# Side-chain changes in a minibinder against LolA

The binder covered a surface of β-strands and adjoining loops on the outer membrane lipoprotein carrier protein LolA from Flavobacteriales, where nonpolar side chains lay among polar and charged ones. Binding was never measured, and all structures and outcomes described here were computed.

Target sequence: MNKYYSLFFFLFFLSVASQNDVMNIKKMYESISSYNLDYSLIISTQKDNQDVKIIEESGTMFGNNSSFKIKHENMDVISDGKKIYNIIHNIKEINITEYSENNLWNPVYIFKNFLERINSDLITQKKDYIKVKFLDSDLERTYTFFLDKNYNIFKLELNTEESKSKTTILINKLQFTDETFNINFDNSIYKEYYLNFL

Starting sequence of the 83-residue helical binder: MSPEEEGERRAKFLERFQMAIFLLYLAFKLFAENGFDTNDEDAIIDFVLEGAANIDGPIAPDQEAEARRNLRRALRKLKRAAQ

In silico complex, binder last:
Amino acid sequence: MNKYYSLFFFLFFLSVASQNDVMNIKKMYESISSYNLDYSLIISTQKDNQDVKIIEESGTMFGNNSSFKIKHENMDVISDGKKIYNIIHNIKEINITEYSENNLWNPVYIFKNFLERINSDLITQKKDYIKVKFLDSDLERTYTFFLDKNYNIFKLELNTEESKSKTTILINKLQFTDETFNINFDNSIYKEYYLNFL
Amino acid sequence: MSPEEEGERRAKFLERFQMAIFLLYLAFKLFAENGFDTNDEDAIIDFVLEGAANIDGPIAPDQEAEARRNLRRALRKLKRAAQ
Repeated sequence: MNKYYSLFFFLFFLSVASQNDVMNIKKMYESISSYNLDYSLIISTQKDNQDVKIIEESGTMFGNNSSFKIKHENMDVISDGKKIYNIIHNIKEINITEYSENNLWNPVYIFKNFLERINSDLITQKKDYIKVKFLDSDLERTYTFFLDKNYNIFKLELNTEESKSKTTILINKLQFTDETFNINFDNSIYKEYYLNFL
Repeated sequence: MSPEEEGERRAKFLERFQMAIFLLYLAFKLFAENGFDTNDEDAIIDFVLEGAANIDGPIAPDQEAEARRNLRRALRKLKRAAQ
């Protein structure tokens, strides 16, 4: 038939599919209260038109809206919702800062921003995944979320406009729970550590 | 600038600086394995500042010198501890 009508119906179908994706993503992630995640952090740079991996490190993290703990071979990060403690085992030092309201160390705020900003215009459908790309004009930074067809976030890519490098977070496991808990910094187990109050 | 604006700038600086120092400590033992010359401290510092900027935004130009001095100090501590 007339290919203009076929193209129009195809574009309309894609628009409805993207609106359904937005609705399903918001429903899936609307009630984050506690989480447990396994991740890999990858920092790569472009060389000879290929991504060259410079850093790849795996860790685990758990937390809630107000507190979190990151566990890694070389260091731990703890926040009790008032302070962030960056515990560096190699040199037995702890860097301590106040916890800011919009601190991006806690992925809850990354997910909150994602859910607030997602709309159908930001979605690209691929064969095996959904890509959602944001530009943060205030920071001139791009976030790209990758979701499988069941809407599980499996990758986040981050870069600034002038960056020679790209930061990739692979989400190897993500579980949500309704359990409430508090994460506290226990000063007594770090008696030999030097405390840097920043 | 008002005291409130100075406080907000300082808090954001410390957040971004701590992200850079997190990357430095996280990856310190991997730098030599990935082709960095550990005597080229500026190359390592450039890398962690760029990586942190990708995550939490860039440190302001007028705060960069403070960040670099403190990162160099931390890097030298790590190098001494590894000996």

Each mutant carried two changes in the binder and was compared with the parent sequence, the best design up to that point.

## Q18R and M19F

The calculation disfavored Q18R with M19F. In helix 1, arginine kept a hydrogen bond to target T97 and added one to the E98 backbone, while phenylalanine reached target L104 as well as W105. Binder E15 lost its packing against target N103, but the contacts offered no clear explanation.

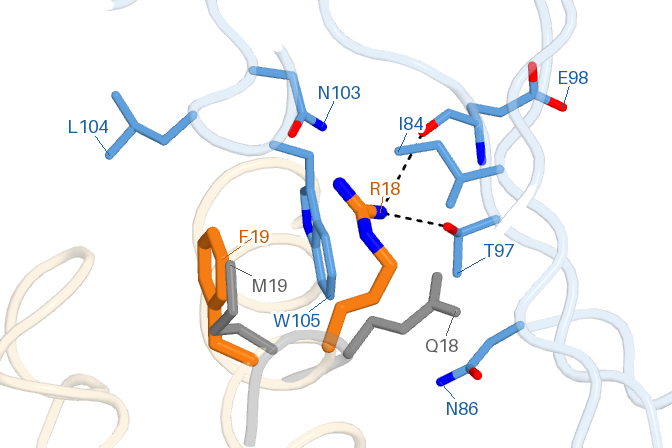
Q18R and M19F near target T97, L104 and W105, with old side chains gray, new ones orange and target residues blue. These views use one predicted model apiece and draw its polar contacts as dashes; the text follows the consensus of the predictions, so the two can differ.

## R16W and P58V

The R16W, P58V mutant was neither favored nor disfavored. Both original residues only grazed target L139. Tryptophan found no steady partner, whereas the loop valine gained a backbone hydrogen bond with L139 and packed against target E140 and T160, without net benefit.

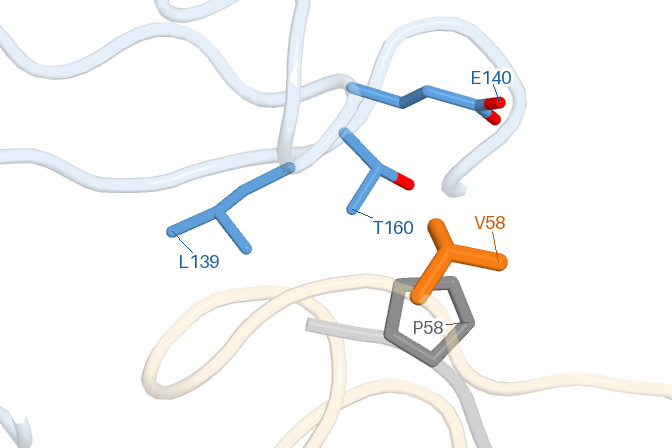
P58V beside target L139, E140 and T160.

## E15K and L26I

Together, E15K and L26I were disfavored. The helix 1 glutamate had hydrogen-bonded to target S100 and the L104 backbone, while lysine merely brushed N102, suggesting a lost anchor on this loop. Isoleucine kept contact with target H72 but exchanged E57 for M75.

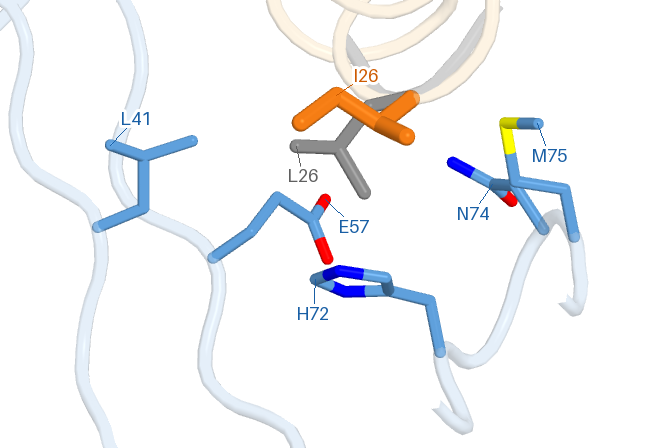
L26I among target E57, H72 and M75.

## N34I and E50W

Pairing N34I with E50W was strongly disfavored, and the mutant could not be placed reliably on the target. Binder N34 had hydrogen-bonded to the target I54 backbone, and binder E50 to the target S163–S165 loop. The nonpolar replacements probably could not reproduce these bonds.

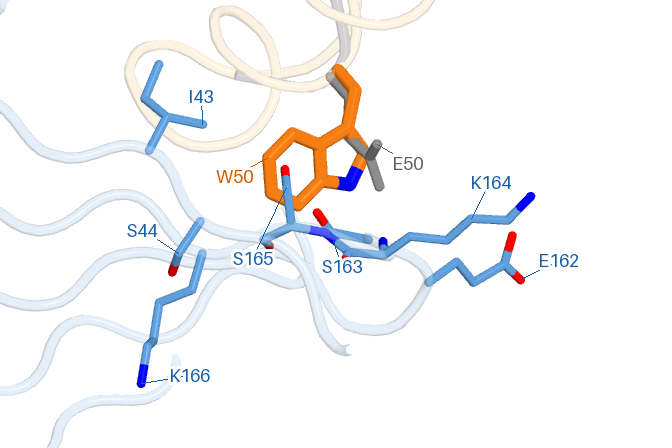
E50W laid onto the parent's pose near target S163, K164 and S165.

## A53S and I55M

The calculation was indifferent to A53S with I55M, both in helix 2. Position 53 remained peripheral. Methionine preserved the backbone hydrogen bond to target R141 and contact with T167 while trading L158 for L41, so another flexible nonpolar residue appeared acceptable. The parent sequence was kept.

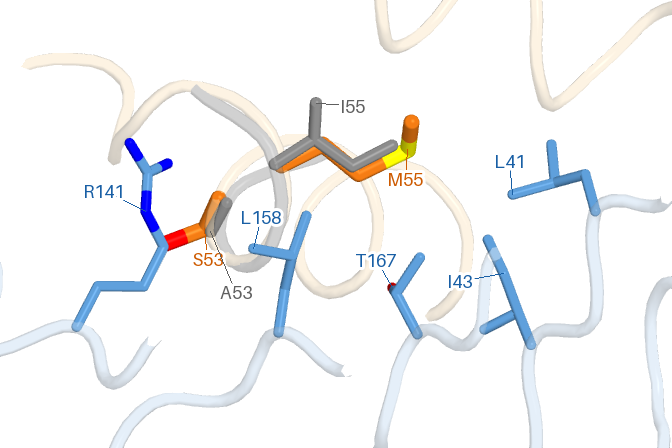
I55M and A53S near target L41, R141, L158 and T167.

## Y25P and E50D

Y25P with E50D was strongly favored by the calculation, and this mutant became the parent sequence. Proline retained contact with target M75 and I88 but not I91, and the shorter aspartate only skimmed the target loop that glutamate had bonded. These local losses did not explain the gain. However, binder Q18 acquired hydrogen bonds to target N86 and the I84 backbone, so proline, which often bends helices, may have reseated helix 1.

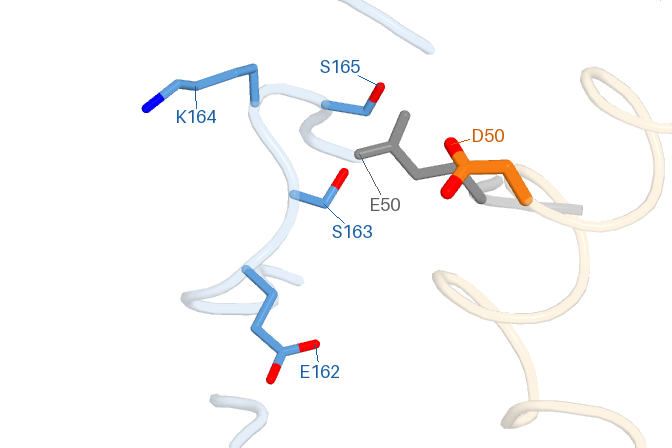
E50D beside target S163, K164 and S165.

## I55Y and N70I

The mutant bearing I55Y and N70I was strongly disfavored. Tyrosine kept the backbone bond to target R141 and added contact with L158, but isoleucine in helix 3 lost asparagine's hydrogen bond to target N196. Binder E15 also lost its hold on target N103 and L104. These losses or the bulk of the ring could have been responsible.

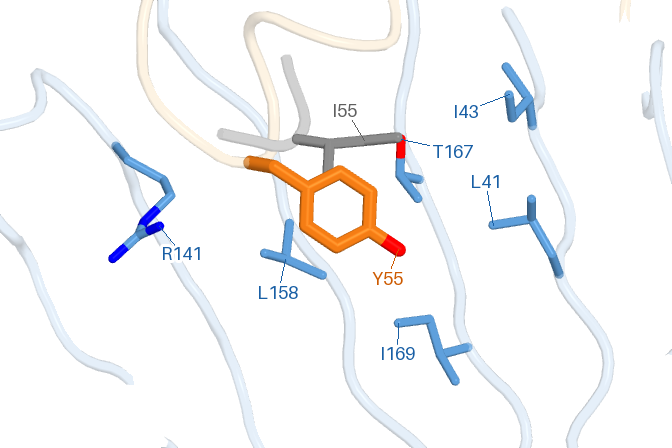
I55Y among target R141, L158 and T167.

## Q18M and L26I

The calculation disfavored Q18M combined with L26I. Glutamine had hydrogen-bonded to target N86 and T97 and the backbones of I84 and N95, whereas methionine filled the site without any such bonds. Isoleucine added contacts with target H72 and M75, but extra packing apparently could not replace the polar network.

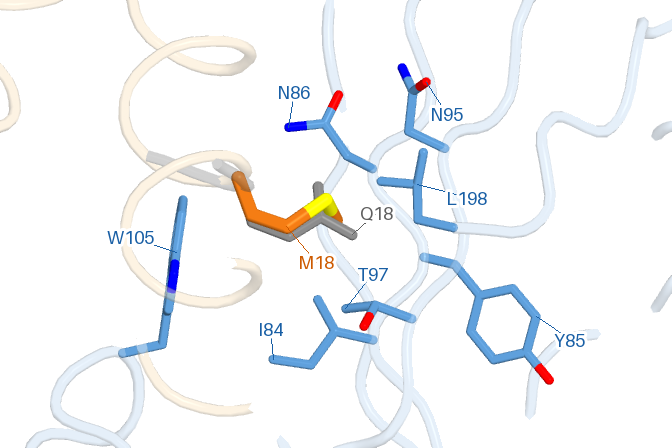
Q18M among target I84, N86, N95 and T97.

## F17Y and I21V

F17Y and I21V, both in helix 1, were disfavored as a pair. Tyrosine rested on target L198 as phenylalanine had, while the smaller valine left target N86 and N95 for I88. Binder Q18 lost contacts with target I84 and W105, hinting that its site had been disturbed.

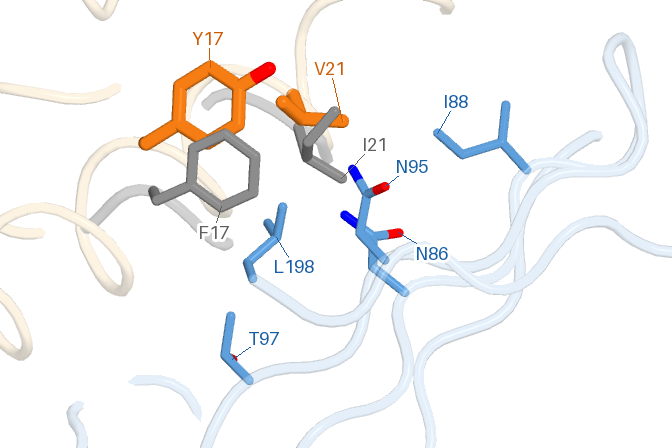
I21V and F17Y near target N86, I88, N95 and L198.

## E15Q and M19Q

Introducing E15Q and M19Q was disfavored by the calculation. Position 15 gained a hydrogen bond to target S100 but lost those to L104 and W105. Position 19 still met target W105, although a polar amide probably suited the indole ring less well than methionine.

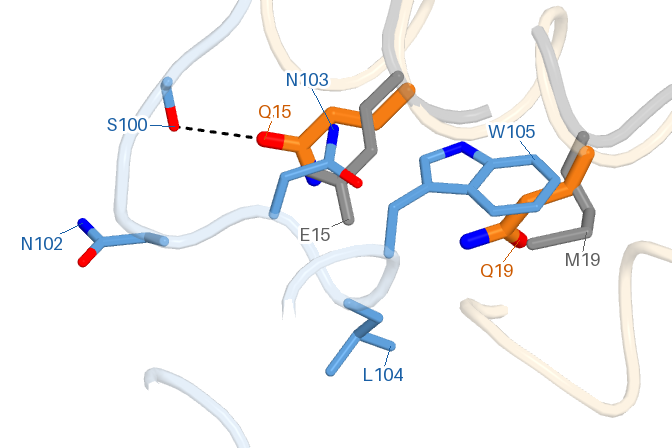
E15Q and M19Q beside target S100, L104 and W105.

## F22M and G57L

The calculation strongly disfavored F22M with G57L and gave no dependable arrangement of the complex. Binder F22 had nestled against target M75, V77 and W105, a nonpolar patch that methionine may have filled poorly. The loop glycine had scarcely met the target, but leucine could have restricted the turn after helix 2.

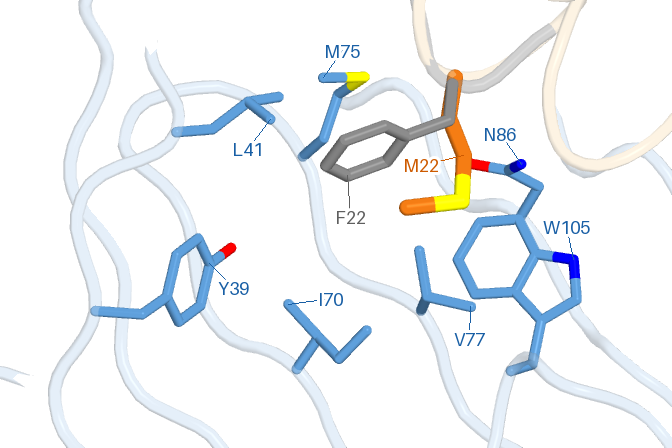
F22M laid onto the parent's pose among target M75, V77 and W105.

## I55Q and D56V

The I55Q, D56V mutant was disfavored. Glutamine kept the backbone bond to target R141 but set a polar group beside nonpolar L158, a plausible cost. Valine made only glancing contact with target L104 and R141, and binder N70 lost its bond to target N196.

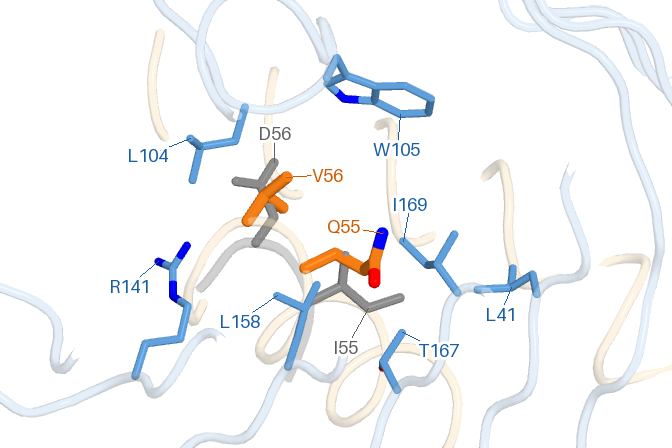
I55Q and D56V near target L104, R141, L158 and T167.

## N54H and I55D

N54H together with I55D was strongly disfavored. Histidine lost asparagine's hydrogen bonds to target T160 and T167. Aspartate gave up isoleucine's contacts with target R141 and T167 and lay near target E140 and E162, where like charges probably repelled.

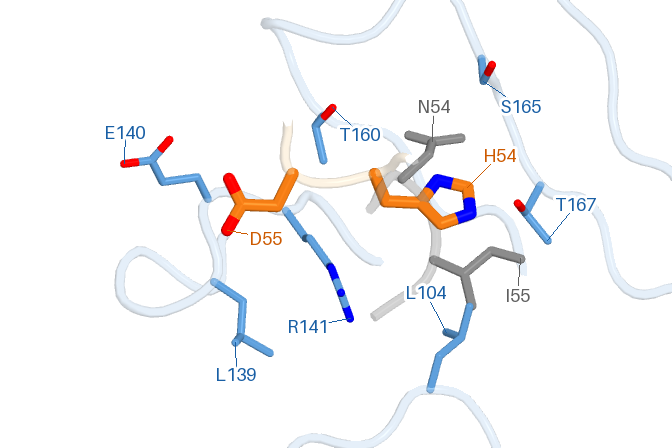
N54H and I55D near target E140, R141, T160 and T167.

## F17L and D56F

The calculation favored F17L with D56F, and both changes entered the parent sequence. At the end of helix 2, phenylalanine packed against target L104 and W105, which aspartate had hardly reached. Leucine largely withdrew from target L198, so the new nonpolar contact at position 56 seemed the likelier cause, although neither change was tested alone.

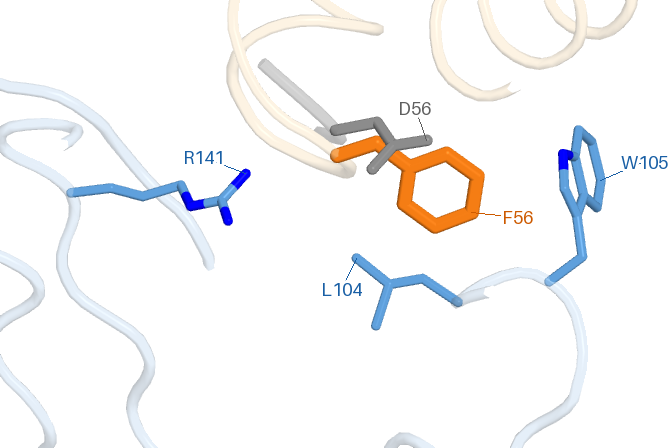
D56F beside target L104, W105 and R141.

## E15Q and I55K

Combining E15Q with I55K was strongly disfavored. Position 15 lost its packing against target L104 and its backbone bond to W105. Lysine lost contact with target T167 and brought a positive charge near L158 and R141, probably a poor match for both.

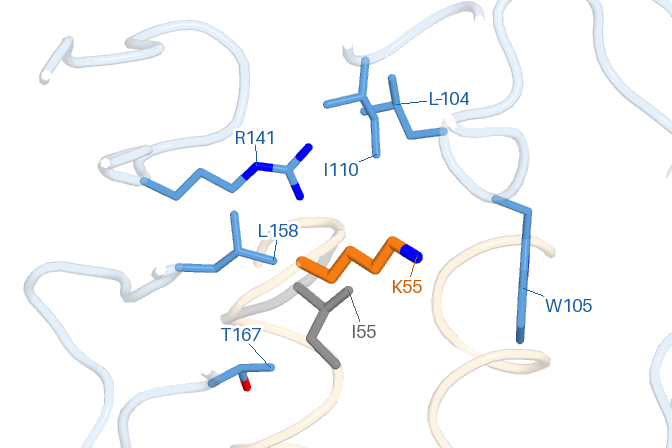
I55K among target R141, L158 and T167.

## I21Q and L30A

I21Q with L30A left the prediction essentially unchanged, and neither was retained. Glutamine added a hydrogen bond to target N95, but binder Q18 lost its bonds to target N86, perhaps offsetting it. Despite its size, alanine still touched target I54 and I55.

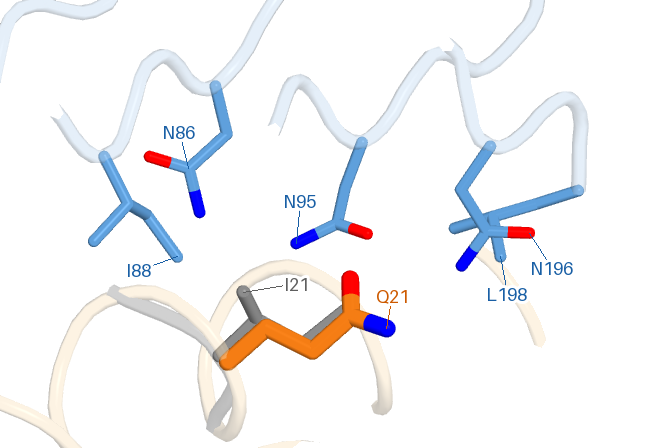
I21Q near target N86, I88 and N95.

## F47I and F56I

The calculation showed no preference between the F47I, F56I mutant and the parent sequence, which was kept. Position 47 held target I54 but lost I43 and I55, while binder L23 and A27 gained contact with target I55. Isoleucine at position 56 still covered target L104 and W105, suggesting that an aromatic ring was unnecessary there.

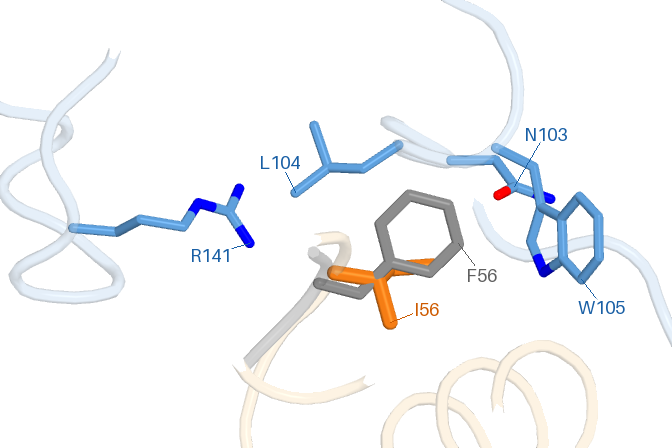
F56I beside target L104, W105 and R141.

## The design with F17L, Y25P, E50D and D56F

The best design overall was: MSPEEEGERRAKFLERLQMAIFLLPLAFKLFAENGFDTNDEDAIIDFVLDGAANIFGPIAPDQEAEARRNLRRALRKLKRAAQ

It was strongly favored over the starting design, and its interface was predicted with confidence.

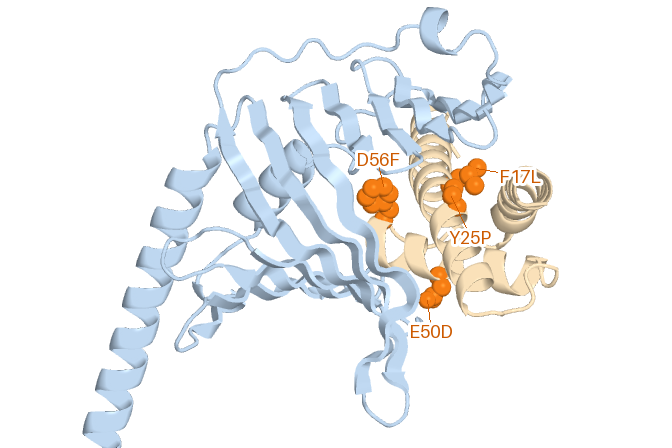
The final complex, with the target pale blue, the binder pale orange and the F17L, Y25P, E50D and D56F side chains as orange spheres.

Because changes came in pairs, the preferences of individual positions remained inferences. In helix 1, the predictions favored glutamate at 15 against the target N103–W105 loop, glutamine at 18 bonded to target N86 and T97, and phenylalanine at 22 against target M75, V77 and W105. Proline at 25 was favored jointly with aspartate at 50. In helix 2, they favored asparagine at 54 bonded to target T160, isoleucine or methionine at 55 near target T167, and phenylalanine or isoleucine at 56 over target L104 and W105.

The predictions argued against charged, polar or bulky aromatic residues at binder position 55, against sacrificing the hydrogen bonds at 15, 18 and 54, and against the pairs N34I with E50W and F22M with G57L, which left the binder without a reliable modelled position.